Designing a minibinder for ribosomal protein uL11

The target is large ribosomal subunit protein uL11 from Actinomycetota.

Target sequence: MAKKEIKAVVKIQIPAGKATPAPPVGTALGPHGIQIMDFVKQYNAATESQSGTVVPVEITIFEDRSFSFILKTPPTPVLLRQKAGLEKAAKNPGKEVAGSVTEKDVEEVAKIKMPDLNANDLEAAKQQVRGTARSMGLTVVG

Starting binder sequence: DLVERYFATAIAMINTYIAYLKMRREIIEKIKDKGISKKERKRHIKELIELDRIHRDNMLQHEMELEKQKIEIIEELLNQ

Every structure and outcome here is a computed prediction, with nothing measured in a laboratory.

1. Does E50R, in the binder's second helix, increase binding, decrease it or leave it unchanged? Predicted binding increases. Glu50 has no lasting target contact, whereas Arg50 grazes the target's Arg65, and binder Ala12 now rests against target Thr27. Removing a negative charge while staying polar may be what helps. This variant becomes the parent, the best design so far and the base for further substitutions.

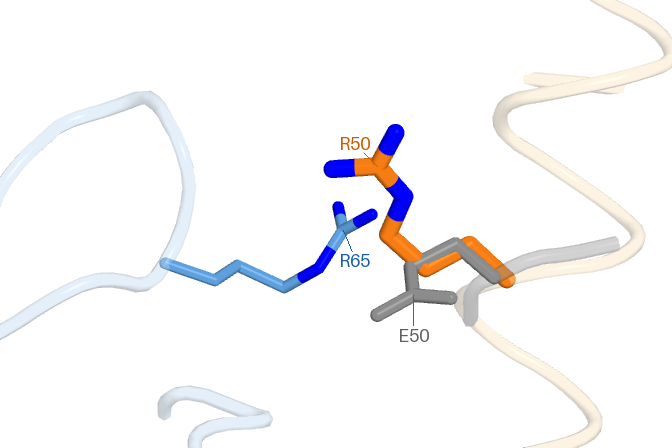
E50R beside target Arg65, with the old side chain in gray, the new one in orange and the target residue in blue. In every panel, a dashed line is a polar contact in that particular model; the description keeps to bonds found in a majority of the models.

2. In which direction does E47D, in the second helix, push binding? Sharply downward, in the prediction. Glu47 forms a salt bridge with the target's Arg65, and with Asp47 the binder cannot be placed reliably. Aspartate keeps the charge but is one carbon shorter, so reach may matter. Glu47 stays.

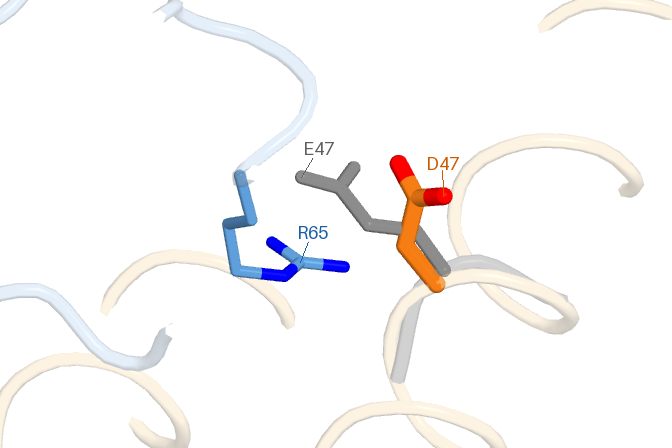
E47D laid onto the parent's pose, with target Arg65.

3. Is the Q61A variant likely to gain or lose affinity? It is predicted to gain. On the second helix, Gln61 and Ala61 both lie against the target's Met37, while binder Ala12 eases away from target Thr27. A small nonpolar group plausibly suits methionine better than a long polar one, and alanine favors helices. Q61A joins the parent.

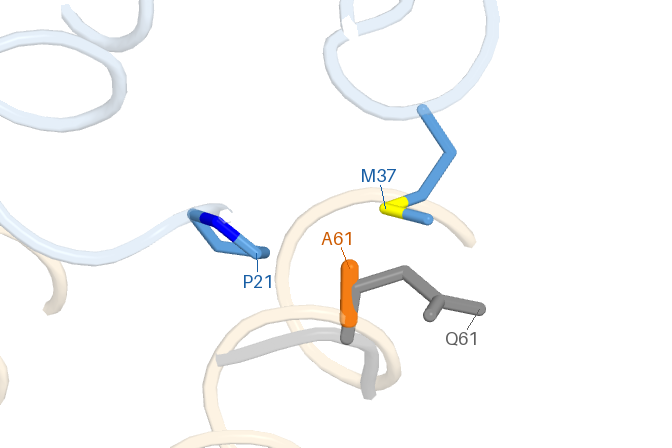
Q61A with target Pro21 and Met37.

4. Does A12K, in the first helix, raise binding, lower it or leave it alone? Predicted binding falls steeply. Ala12 sits just within reach of the target's Gly26 and Thr27, and the lysine variant yields no trustworthy complex. There is probably no room for a long, charged side chain so close to the target's helix. Ala12 is kept.

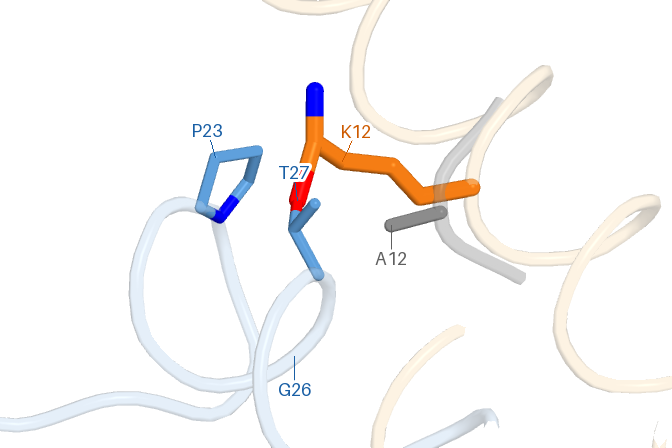
A12K with target Pro23, Gly26 and Thr27.

5. Which way does E65Q, in the second helix, move binding? Hardly anywhere, by the prediction. Glu65 leans on the target's loop at Pro21 and Ala22, and Gln65 does the same while also reaching Thr20. The two side chains share a shape, which suggests that charge matters little here. The parent stands.

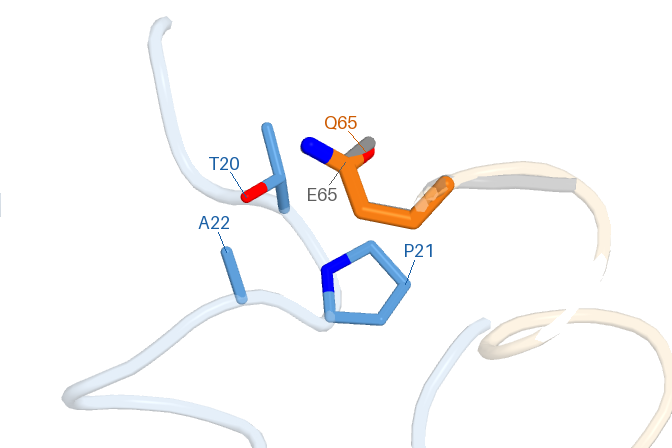
E65Q with target Thr20, Pro21 and Ala22.

6. Should we expect H62P to gain or lose affinity? A large loss is predicted. His62 lightly brushes the target's Pro21, Gly26 and Ile36, but with proline no dependable binding arrangement emerges. Proline lacks the backbone hydrogen that a helix needs, so it likely distorts the second helix where it faces the target. The substitution is dropped.

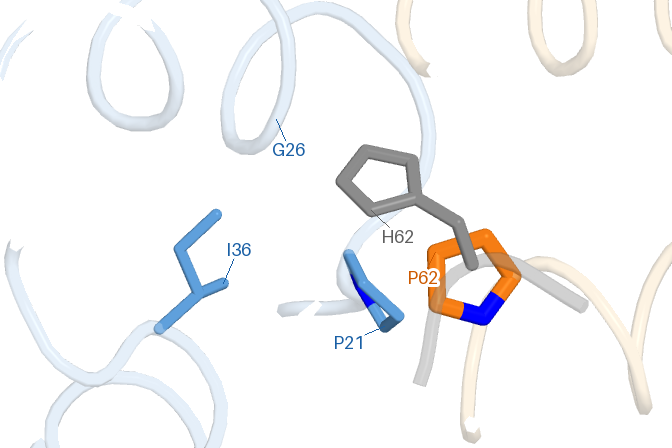
H62P with target Pro21, Gly26 and Ile36.

7. Is binding increased, decreased or unchanged by I49K? It is essentially unchanged in the prediction. Neither isoleucine nor lysine at this second-helix position keeps in touch with the target, which may be why so large a chemical change passes unnoticed. The parent keeps Ile49.

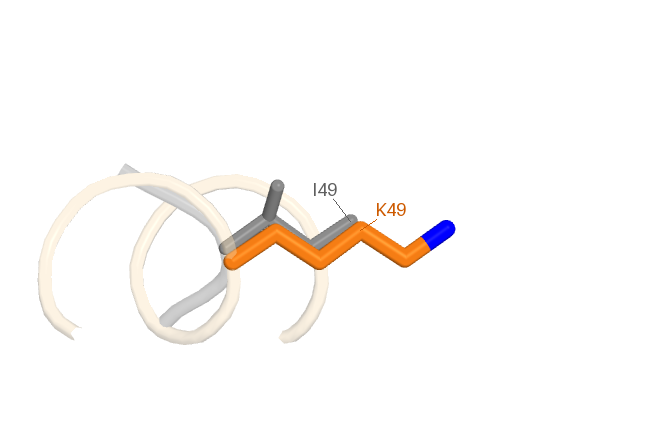
I49K, with no target residue close enough to be drawn.

8. In which direction does T16I, in the first helix, shift binding? Predicted binding goes down. Thr16 lies against the target's Gly30. Ile16 adds target Gly26, and binder His62 gains a hydrogen bond to the backbone of target Pro21. These gains do not explain the loss, though extra bulk or the missing hydroxyl might. Thr16 stays.

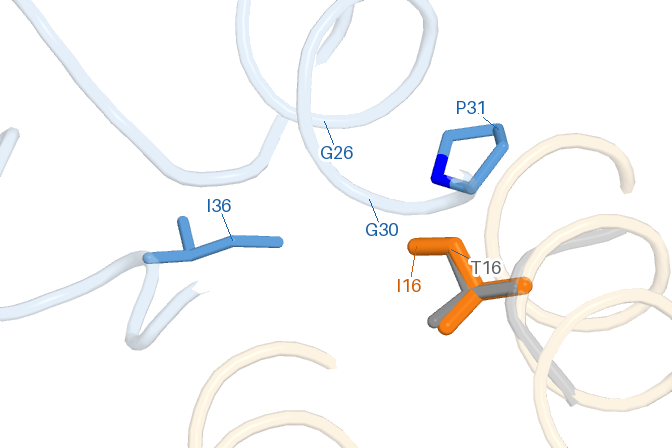
T16I with target Gly26, Gly30, Pro31 and Ile36.

9. Is M23Q, in the first helix, likely to add affinity or cost it? Neither, as predicted affinity holds. Met23 rests on the target's His32 and Gly33, whereas Gln23 hydrogen-bonds to the target's Pro31 backbone and to Arg65. That arginine gives up its salt bridge with binder Glu47 and trades binder Leu51 for Ile54. Gains and losses appear to cancel, and the parent is retained.

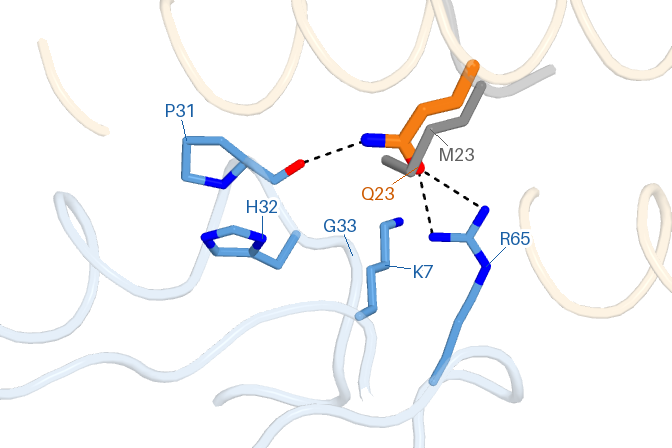
M23Q with target Lys7, Pro31, His32, Gly33 and Arg65.

10. Does R5E strengthen binding, weaken it or make no difference? It makes little predicted difference. In the parent, Arg5 on the first helix only skims the target's Thr20, Ala22 and Pro23. Glu5 has no persistent contact, while binder Ala61 picks up target Pro21. Tolerance of a charge reversal suggests a peripheral position. The variant is set aside.

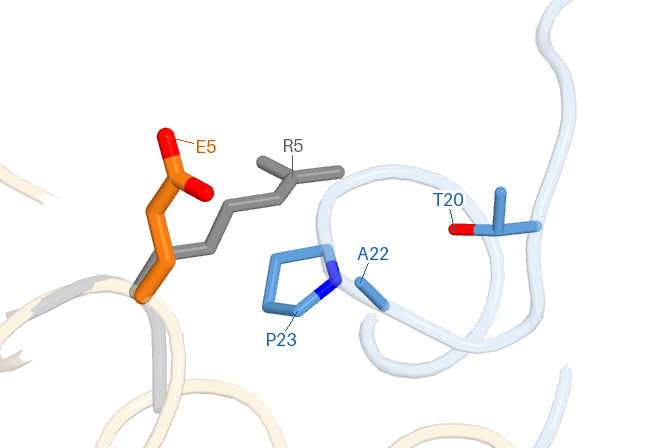
R5E with target Thr20, Ala22 and Pro23.

11. Where does R5T push binding? Nowhere, as the prediction stays put. The shorter Thr5 gives up arginine's faint contacts with the target's loop and forms no stable ones of its own, supporting the inference that those contacts contribute little. Arg5 remains.

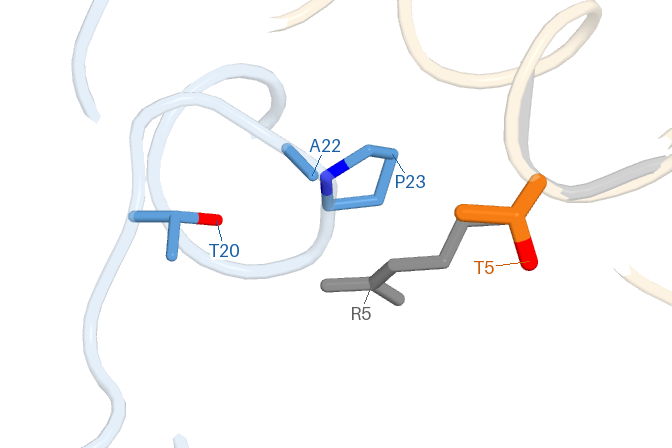
R5T with target Thr20, Ala22 and Pro23.

12. Would the R50M variant gain or lose affinity? It is predicted to lose a great deal. In the current parent, Arg50 just reaches the target's Asp64, and with Met50 no convincing complex is found. A hydrophobic side chain may be unwelcome near this charged patch, although so faint a contact hardly explains the size of the drop. Arg50 is kept.

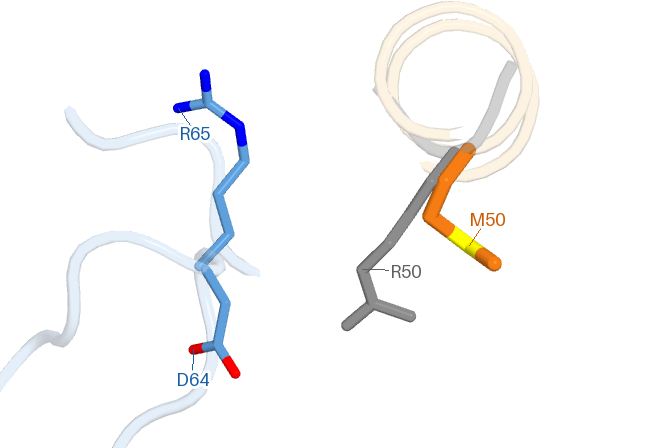
R50M laid onto the parent's pose, with target Asp64 and Arg65.

13. Does R50N increase binding, decrease it or leave it as it is? Predicted binding is about the same. Asn50 lacks arginine's light touch on target Asp64, and binder Ile54 slips off target Gln35. Arginine itself is therefore dispensable, and the position seems to prefer a polar side chain without negative charge. The parent is unchanged.

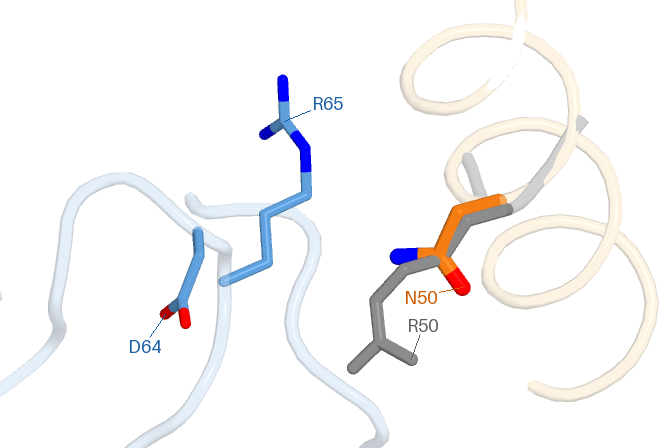
R50N with target Asp64 and Arg65.

14. Which way does A8E, in the first helix, send binding? Neither way, according to the prediction. Ala8 sits against the target's Pro23, which Glu8 only grazes. The glutamate can perhaps turn its charge toward solvent at little cost. The parent keeps Ala8.

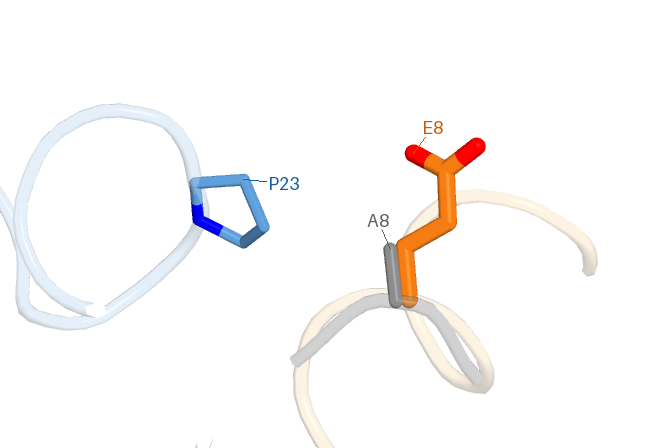
A8E with target Pro23.

15. Is N58F, in the second helix, likely to gain or lose affinity? The computed loss is large. Asn58 hydrogen-bonds to the backbone of the target's Ile34 and Ile36 and also nestles against Ile36. With Phe58, the binder's placement becomes uncertain. A phenyl ring cannot make those bonds and is probably too big for the space. Asn58 stays.

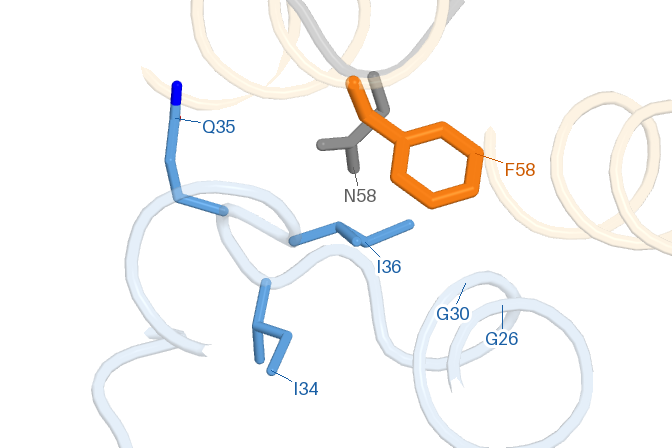
N58F laid onto the parent's pose, with target Gly26, Gly30, Ile34, Gln35 and Ile36.

16. Is binding higher, lower or unchanged with T9W, in the first helix? It is predicted to be far lower. Thr9 meets the target's Ala22, and Trp9 covers Pro23 as well. Binder Ala61 gains target Pro21, while binder His62 hydrogen-bonds to that proline's backbone and settles on target Gly26. However, binder Met23 loses target Gly33, and binder Glu65 loses target Ala22. The large ring may shift how the helices sit, but the contacts alone do not account for the fall. Thr9 is retained.

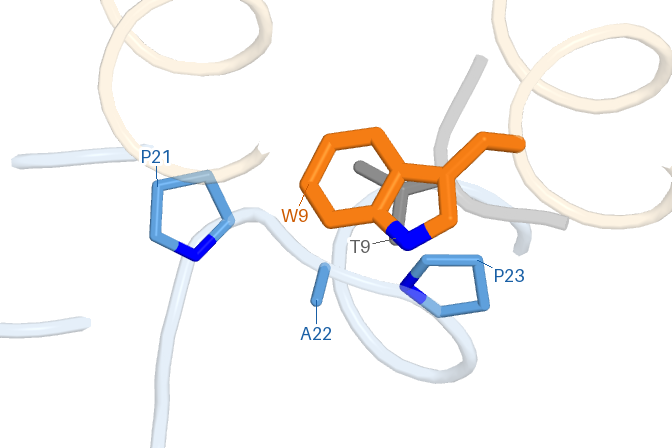
T9W with target Pro21, Ala22 and Pro23.

17. In which direction does K68E, in the second helix, push binding? In neither, as predicted binding holds level. Lys68 and Glu68 both lack a consistent partner on the target, so the reversed charge presumably faces solvent. The parent stands.

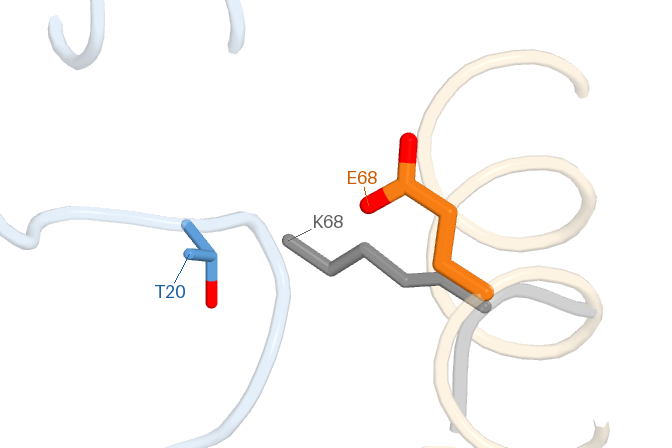
K68E with target Thr20.

18. Should the T16Y variant gain or lose affinity? It is predicted to lose heavily. Tyr16 lies against the target's Gly30 just as Thr16 does, so the contacts offer no explanation. With isoleucine worse and tyrosine much worse, a reasonable inference is that the penalty grows with size. Thr16 stays.

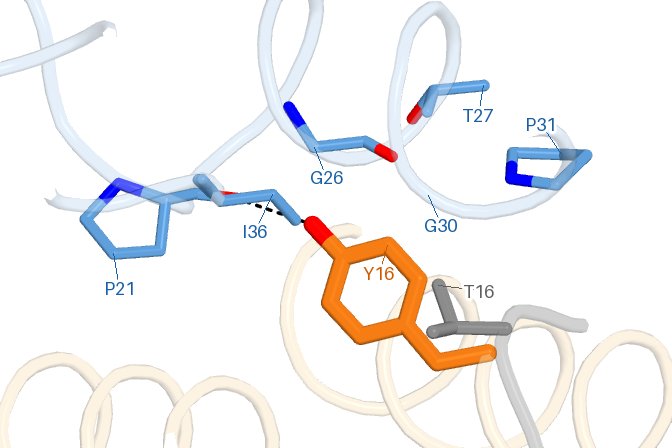
T16Y with target Pro21, Gly26, Thr27, Gly30, Pro31 and Ile36.

19. Does H62F increase binding, decrease it or leave it unchanged? Predicted binding increases. Where His62 only brushes the target's Pro21, Gly26 and Ile36, Phe62 fits closely against them, and binder Ala12 regains target Thr27. A slightly larger, nonpolar ring probably fills this hydrophobic patch better and, unlike proline, preserves the helix. H62F is carried forward.

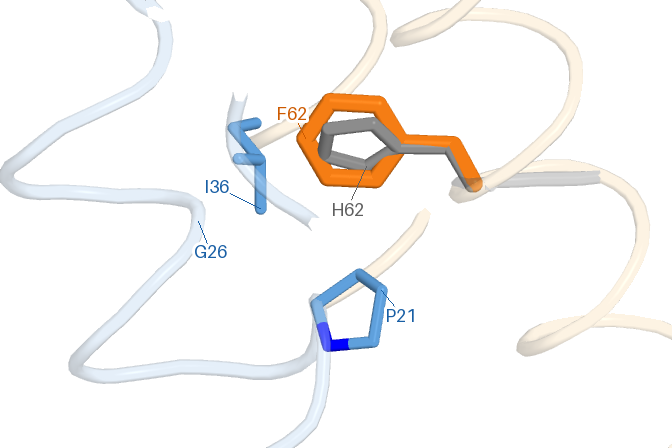
H62F with target Pro21, Gly26 and Ile36.

The best design overall combines E50R, Q61A and H62F. It ranks far above the start in predicted binding, and its interface is modelled with confidence.

Final binder sequence: DLVERYFATAIAMINTYIAYLKMRREIIEKIKDKGISKKERKRHIKELIRLDRIHRDNMLAFEMELEKQKIEIIEELLNQ

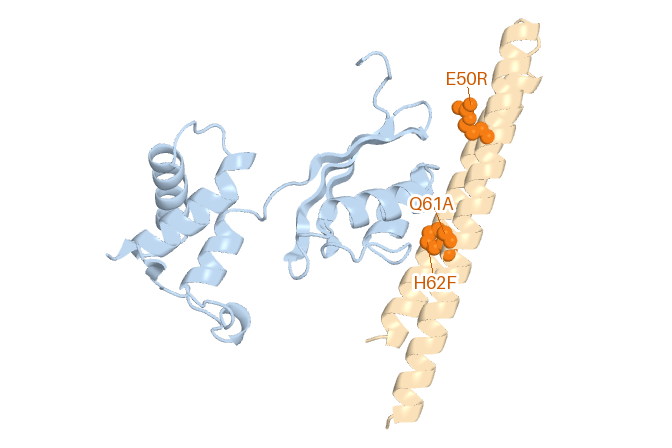
The whole final complex, with the target in pale blue, the binder in pale orange and the side chains changed by E50R, Q61A and H62F as orange spheres.

So what does this target want from a binder? On the binder's second helix, the predictions favor an asparagine at 58 to hydrogen-bond with the target's Ile34 and Ile36 backbone, a nonpolar ring at 62 over its Pro21, Gly26 and Ile36, and a small side chain at 61 beside its Met37. They prefer glutamate to aspartate at 47, facing target Arg65, although that salt bridge can be traded for other contacts. At 50 they favor a polar, nonacidic residue such as arginine or asparagine. Binder Leu51, Ile54 and Asp57, along with Ala19 on the first helix, also contact the target, but their preferences are untested.

On the first helix, the predictions favor compact side chains, with Thr9, Ala12 and Thr16 lying against the target's Ala22, Thr27 and Gly30. Binder positions 5, 8, 23, 49, 65 and 68 tolerate the substitutions tried. The changes to avoid, by these predictions, are added bulk at 9, 12, 16 or 58, a shortened acid at 47, methionine at 50 and proline at 62.